The target is a type III secretion system protein from Enterobacterales.

Target sequence: MDMDLVVVRNLQLFFRFAELPYTEVKPCMEWRIGQRAVFVEVHQQRILLTTGRLNPQANLEELRTLQQRWRLERFYGIPQRIYLLSTGIMVSCSPHTASGAEFWYQIYKQQYALLKTLEGEWS

Starting minibinder: NKAELSFNYKPTTPEEEIEDLEDIAFLIPALRPRDPDDADDIAEQFKEYLRETIEESDSEDVVALAEEILAEL

The predicted pose of the binder on its target:
Amino acid sequence: MDMDLVVVRNLQLFFRFAELPYTEVKPCMEWRIGQRAVFVEVHQQRILLTTGRLNPQANLEELRTLQQRWRLERFYGIPQRIYLLSTGIMVSCSPHTASGAEFWYQIYKQQYALLKTLEGEWS
Amino acid sequence: NKAELSFNYKPTTPEEEIEDLEDIAFLIPALRPRDPDDADDIAEQFKEYLRETIEESDSEDVVALAEEILAEL
């Protein structure tokens, strides 16, 4: 299935805004930068945008903390799914199909900011 | 070290709930290639959530979607 050229162009812009290393656009893309993981998956012209904090010692207390700190309005009305994996904690969402790179970047920044609160107080 | 998904978002309309269910159903297959055992743990938690939704929701559309997703998990 060929990806819509508008989606491809927005993904390329998003990589530049987020300062992610270049990759060719494909249905599943992954970056690991230190303890930060970023996943972008594309299905039927929608993206699934995930930012993770890699830590095999992450625990349920940390998950509960992020659940309490999470606010819908800080993510521009886009619900975030927060989950604990064996590799760390992830924050995922699927922005609406009319959205583009700048909106995805704003969400990405908030996902990362939320995860960073585990390292200290969220100002 | 079991995987866990947060279900702390509370949709207020059937349309929001449908979108929420679709988003979570999208997440699980995306996770499975990367973390198959973790994805199975999360899928079991989602199945329980879907069963509660089927039992408790007043919306035919929400129930129908929840039943469809549950059958595919």

Every structure and binding effect described here is computed rather than measured.

What happens with L5I/S6A, in a binder loop where Leu5 touches the target's Tyr83 and Ser6 hydrogen-bonds to its Gln67? The mutant ranks better and becomes the parent sequence, which changes only when a mutant outranks it. Ile5 still meets Tyr83, while Ala6 rests against Gln67 and keeps a backbone hydrogen bond to target Ile82. The serine hydroxyl seems dispensable, though neither replacement can be credited alone.

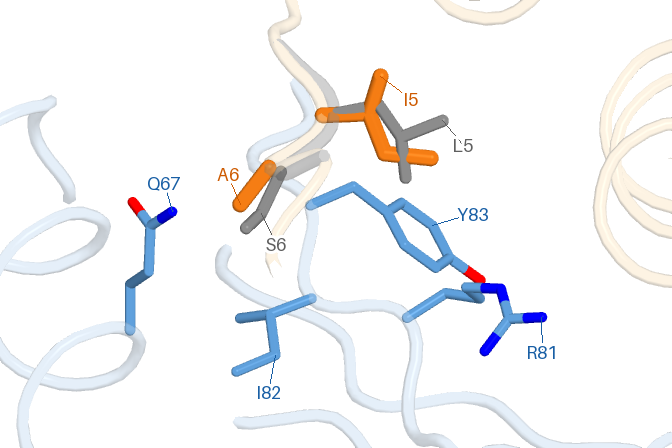
L5I/S6A, with old side chains in gray, new ones in orange, and target Gln67, Ile82 and Tyr83 in blue. Only one of the repeated predictions is pictured each time, with dashes for its possible hydrogen bonds; only those that persist from model to model count as bonds in the text.

How does E4P/F26M fare? Binder Glu4 touches target Leu60 and Leu63, pairs with Arg64 and bonds backbone to backbone with Leu84; Phe26, in the binder's first helix, meets target His43 and Leu48. The calculation strongly disfavors the mutant. Met26 keeps both partners, but Pro4 retains only Leu60. Proline has no backbone NH, which may explain the lost Leu84 bond.

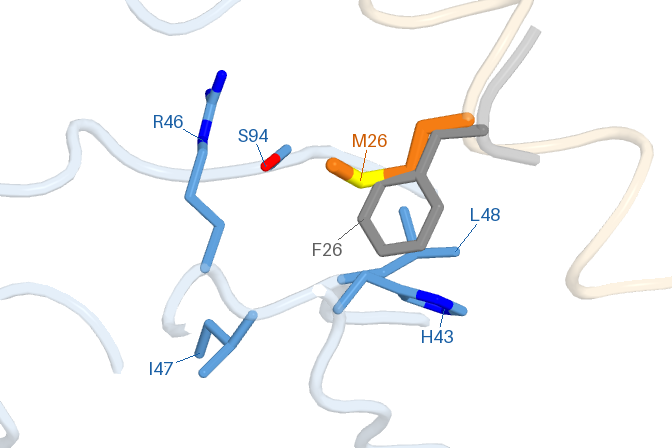
F26M beside target His43 and Leu48.

What about A6E/L31A, where the binder's Ala6 meets target Gln67 and Ile82, and its first-helix Leu31 meets target Tyr83? This ranks far worse. Ala31 still reaches Tyr83, and Glu6 gains a salt bridge to target Arg64, but the backbone bond to Ile82 goes, as does binder Asp23's bridge to target Arg81. The new charge pair apparently cannot compensate.

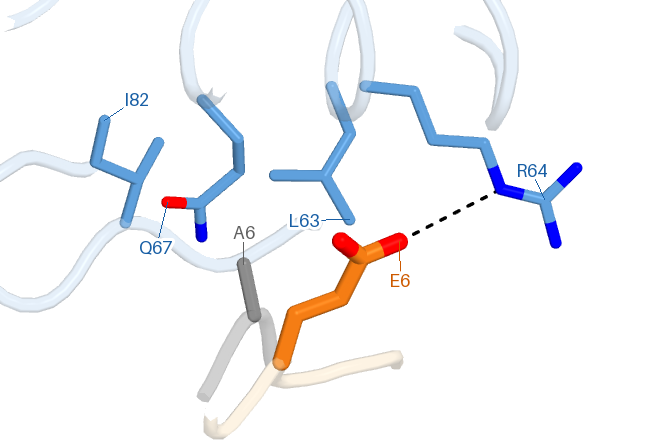
A6E with target Leu63, Arg64, Gln67 and Ile82.

Does A6Y/I24V help or hurt, changing that same alanine along with first-helix Ile24, which lies against target Arg81? It comes out behind in the prediction. Val24 keeps its contact and Tyr6 spreads over target Leu63, Arg64 and Gln67, but the same backbone bond and salt bridge vanish. Position 6 probably needs a small residue for the backbones to pair.

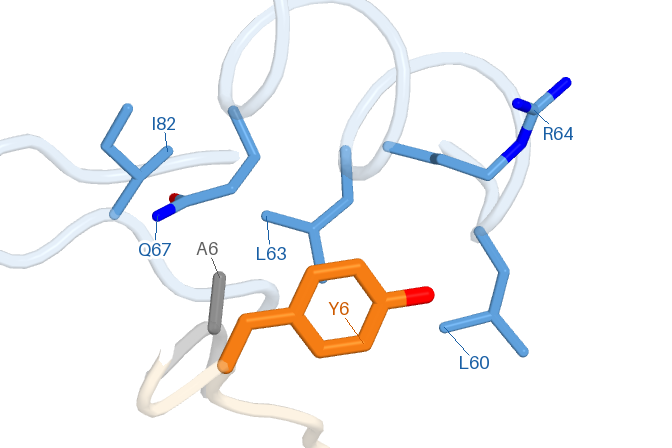
A6Y among target Leu63, Arg64 and Gln67.

What does N8Y do to a loop residue touching target Gln67 and Trp70? The mutant ranks worse. Tyr8 keeps Gln67 but loses Trp70, suggesting that the ring fits this spot less well than the compact amide.

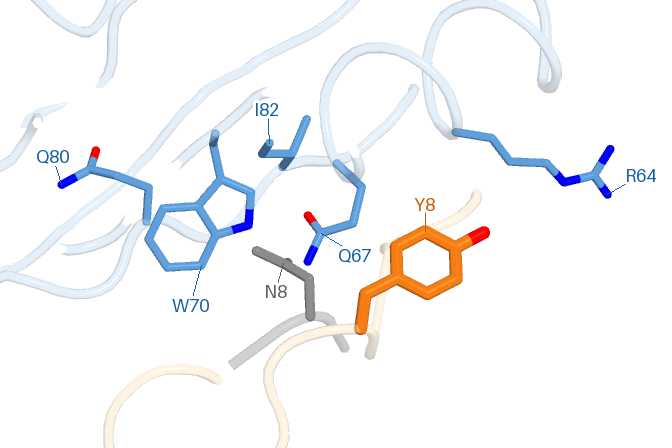
N8Y near target Gln67 and Trp70.

Where does A30M/D35A land, given that first-helix Ala30 only grazes target Glu41 and Leu48, and loop residue Asp35 grazes target Ser86? It comes out ahead in the prediction and becomes the parent sequence. Met30 lies across the target's strand residues Glu41, His43 and Leu48, and binder Arg34 gains a hydrogen bond to target Tyr83. Ala35 stays peripheral, so fuller packing by methionine is a plausible cause, though it is never tested alone.

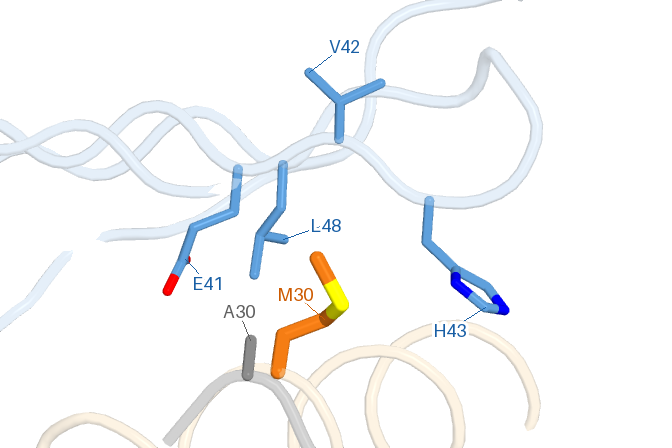
A30M beside target Glu41, His43 and Leu48.

What follows from E4D/I24K, with binder Glu4 engaging target Leu60, Leu63, Arg64 and Leu84, and binder Ile24 now just brushing target Arg81? The mutant is heavily disfavored by the calculation. Lys24 remains marginal, and Asp4 holds no lasting contact. Aspartate may be too short to reach the leucines, and lysine near arginine may add repulsion.

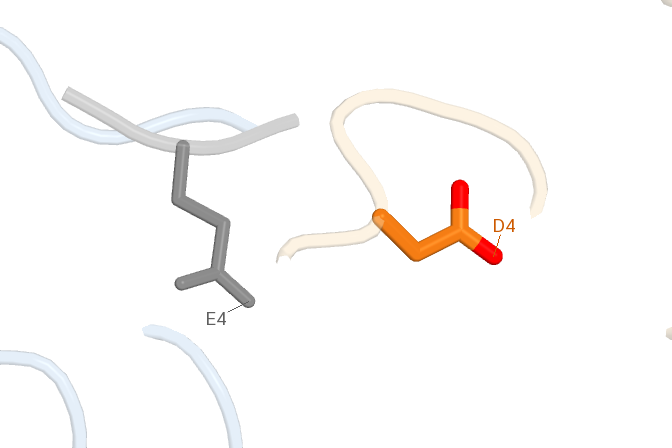
E4D, with the old binder overlaid on the new pose.

How about D23E/F26Q in the first helix, where Asp23 bridges target Arg46 and Arg81, and Phe26 covers target His43, Arg46, Leu48 and Ser94? It ranks far worse. Glu23 trades both bridges for a contact with target Cys93, and Gln26 keeps only Leu48. Either the altered reach of the acid or the missing ring could be responsible.

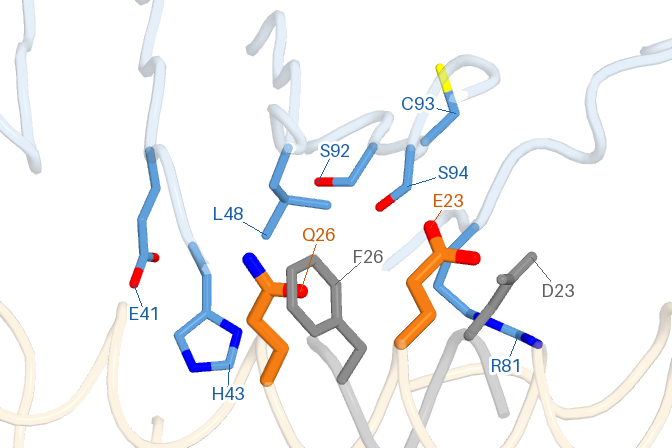
D23E/F26Q with target His43, Leu48, Arg81 and Cys93.

What is the effect of D20P, which replaces a first-helix aspartate salt-bridged to target Arg81? The ranking is essentially unchanged, and the parent sequence stays. Pro20 hardly reaches Arg81, but binder Glu19 takes up the bridge, so a neighboring acid seems able to stand in.

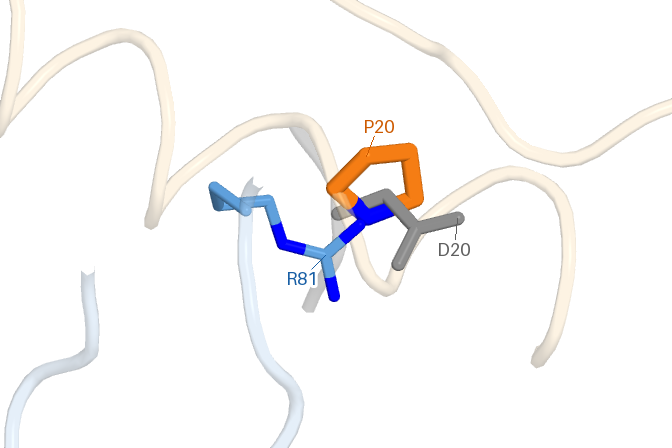
D20P next to target Arg81.

And R34I/A35V? Binder Arg34, in the first helix, leans on target Phe39, pairs with Glu41 and hydrogen-bonds to Tyr83, while binder Ala35 skims target Leu85. The prediction puts this mutant far behind. Ile34 keeps only Phe39, and Val35 stays at the fringe. Losing arginine's polar interactions is the likeliest cost.

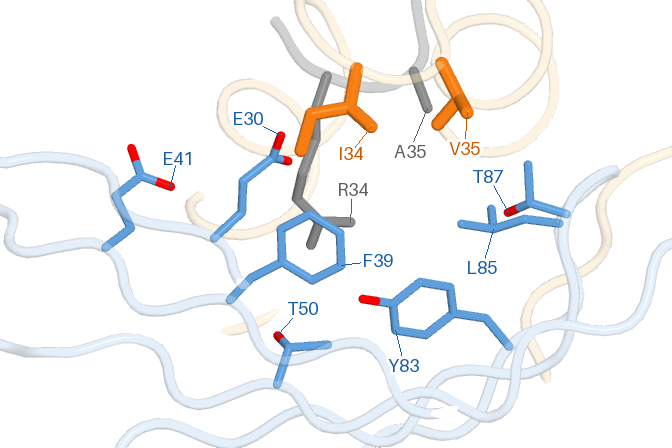
R34I/A35V with target Phe39, Glu41, Tyr83 and Leu85.

What comes of F26E/L31F, altering the binder's ring on the target's His43 and Leu48 patch and its leucine on target Tyr83? The calculation disfavors it by a wide margin. Phe31 still meets Tyr83, but Glu26 only brushes target His43 and Ser94. A carboxylate is probably a poor cover for this partly hydrophobic surface.

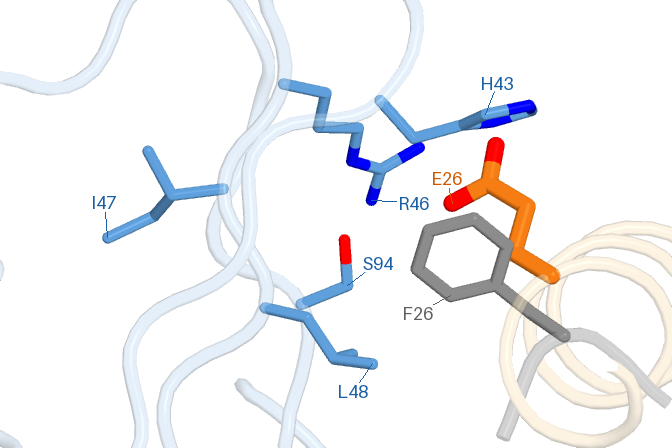
F26E near target His43, Leu48 and Ser94.

How does I5M/F26Q compare, changing that ring together with the loop isoleucine on target Tyr83? It ranks worse. Met5 preserves the contact, whereas Gln26 is left with a faint touch on target His43. This again points to the ring, although position 26 never changes alone.

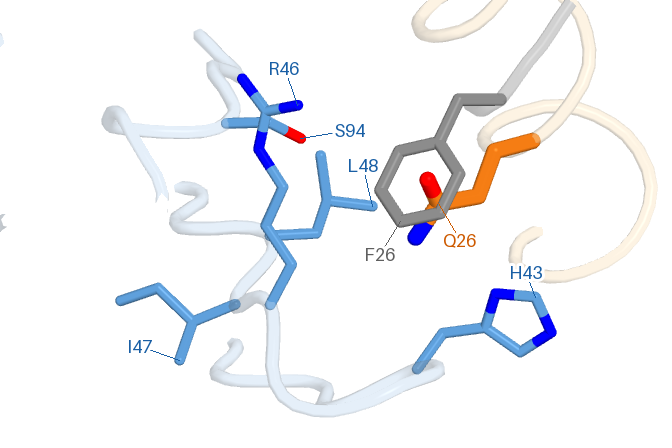
F26Q beside target His43, Arg46 and Leu48.

What should we expect of I24A/D38P? Binder Ile24 skims target Arg81, while second-helix Asp38 touches target Leu85 and hydrogen-bonds to both the backbone and side chain of target Ser86. The mutant comes out far behind in the prediction. Ala24 stays marginal and Pro38 has no persistent contact, presumably because its side chain cannot accept those bonds.

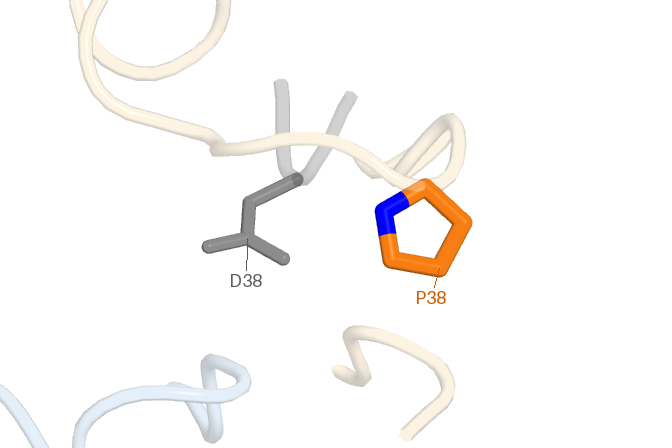
D38P, with the old binder superimposed on the new pose.

What if D38Y alone replaces that aspartate at the target's Leu85 and Ser86? The result ranks far worse. Tyr38 lies against both residues but makes neither hydrogen bond, which suggests that contact alone is not enough here.

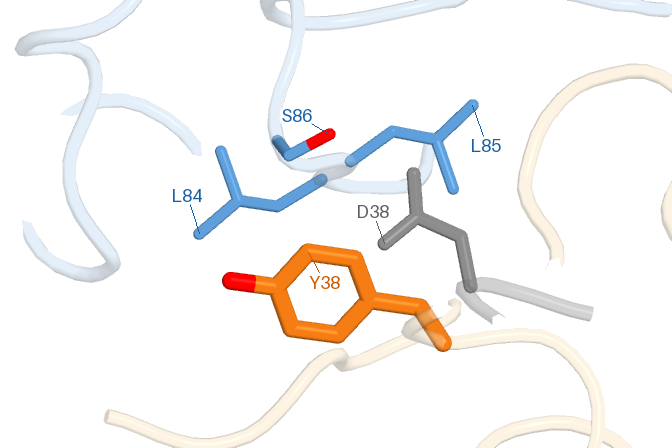
D38Y with target Leu84, Leu85 and Ser86.

How does the calculation treat L31Q/D38E, at the leucine on target Tyr83 and the aspartate on target Ser86? It is strongly disfavored. Yet Gln31 still meets Tyr83 and Glu38 keeps both hydrogen bonds. Binder Leu27 and Arg34 lose their links to Tyr83, so the polar glutamine or the longer acid may unsettle the surrounding fit.

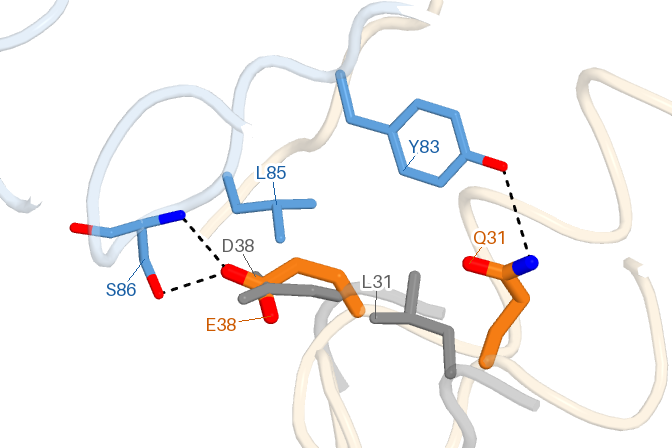
L31Q/D38E with target Tyr83, Leu85 and Ser86.

What does A3L/F7Y bring to the binder loop, where Ala3 touches target Leu85 and Phe7 has no regular partner? It ranks far worse. Leu3 meets target Tyr83 instead, and Tyr7 grazes target Arg81. These modest shifts do not explain so large a drop.

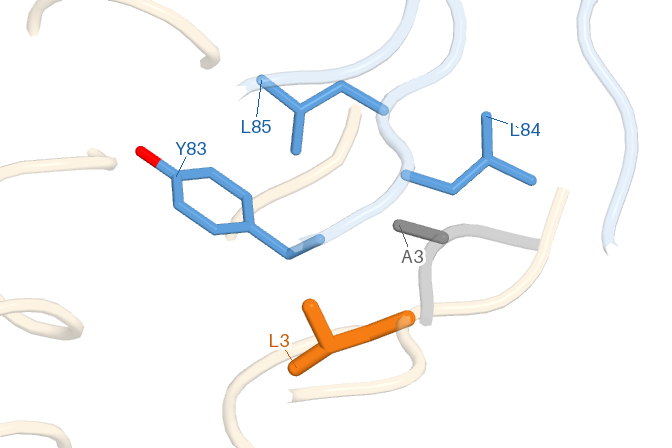
A3L near target Tyr83 and Leu85.

What happens when E4K reverses the charge of the loop residue that engages target Leu60, Leu63, Arg64 and Leu84? The mutant is favored by the calculation and becomes the parent sequence. Lys4 gives up the Arg64 bridge but keeps the Leu60 and Leu63 contacts and the Leu84 backbone bond. A long aliphatic stem, absent from proline and aspartate, may be what fits, though the contacts do not explain lysine's advantage over glutamate.

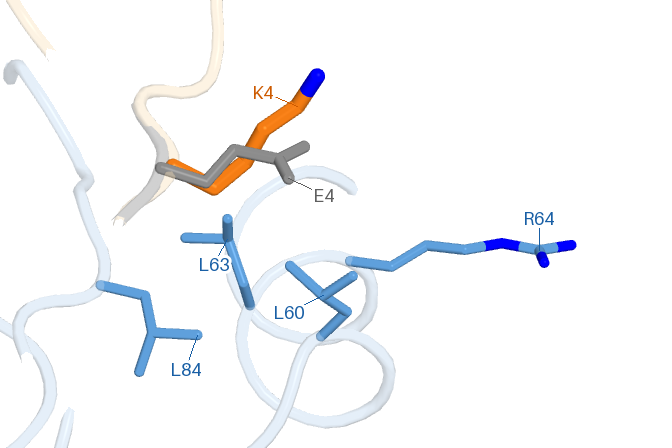
E4K among target Leu60, Leu63, Arg64 and Leu84.

Where does M30R fall, replacing the methionine spread over target Glu41, His43 and Leu48? It comes out about level, and methionine stays. Arg30 touches Glu41 and Leu48 without forming a salt bridge, so its stem probably does much the same job.

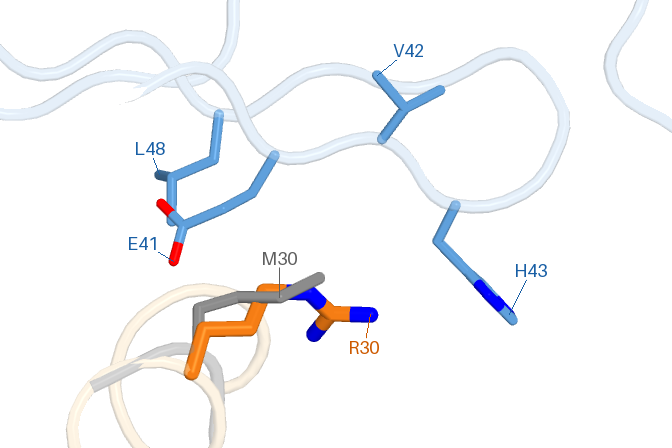
M30R beside target Glu41, His43 and Leu48.

The best design overall carries E4K/L5I/S6A/A30M/D35A. It ranks far better than the starting binder, and its interface is predicted with confidence.

Final sequence: NKAKIAFNYKPTTPEEEIEDLEDIAFLIPMLRPRAPDDADDIAEQFKEYLRETIEESDSEDVVALAEEILAEL

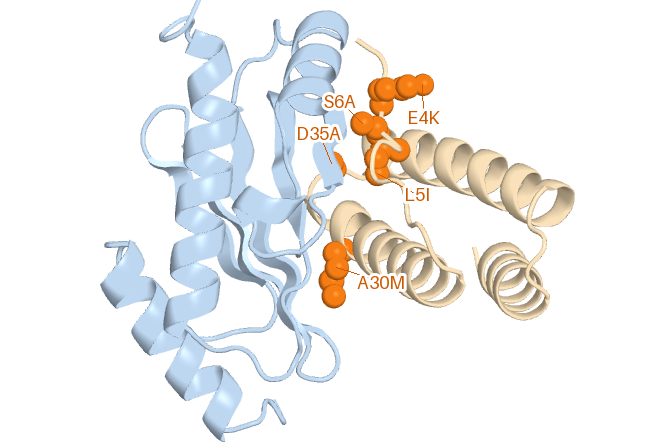
The final complex, with the target pale blue, the binder pale orange and side chains that differ from the start as orange spheres.

So what does this target want from a binder? In the binder's opening loop, the predictions favor backbone pairing with target Ile82 and Leu84, a long side chain at position 4, preferably lysine, a small one at 6, and asparagine over tyrosine at 8. Along the helices they favor Phe26 and a long residue at 30 over target Leu48, Leu27 and Leu31 against target Tyr83, Asp23 between target Arg46 and Arg81, Arg34 at target Glu41, and Asp38 on target Ser86.

They disfavor proline or aspartate at binder position 4, bulk at 6, polar residues at 26, and the replacements tried at 23, 34 and 38, even where charge is conserved. Most of these warnings come from paired replacements, so the most direct evidence is for Lys4, Asn8 and Asp38.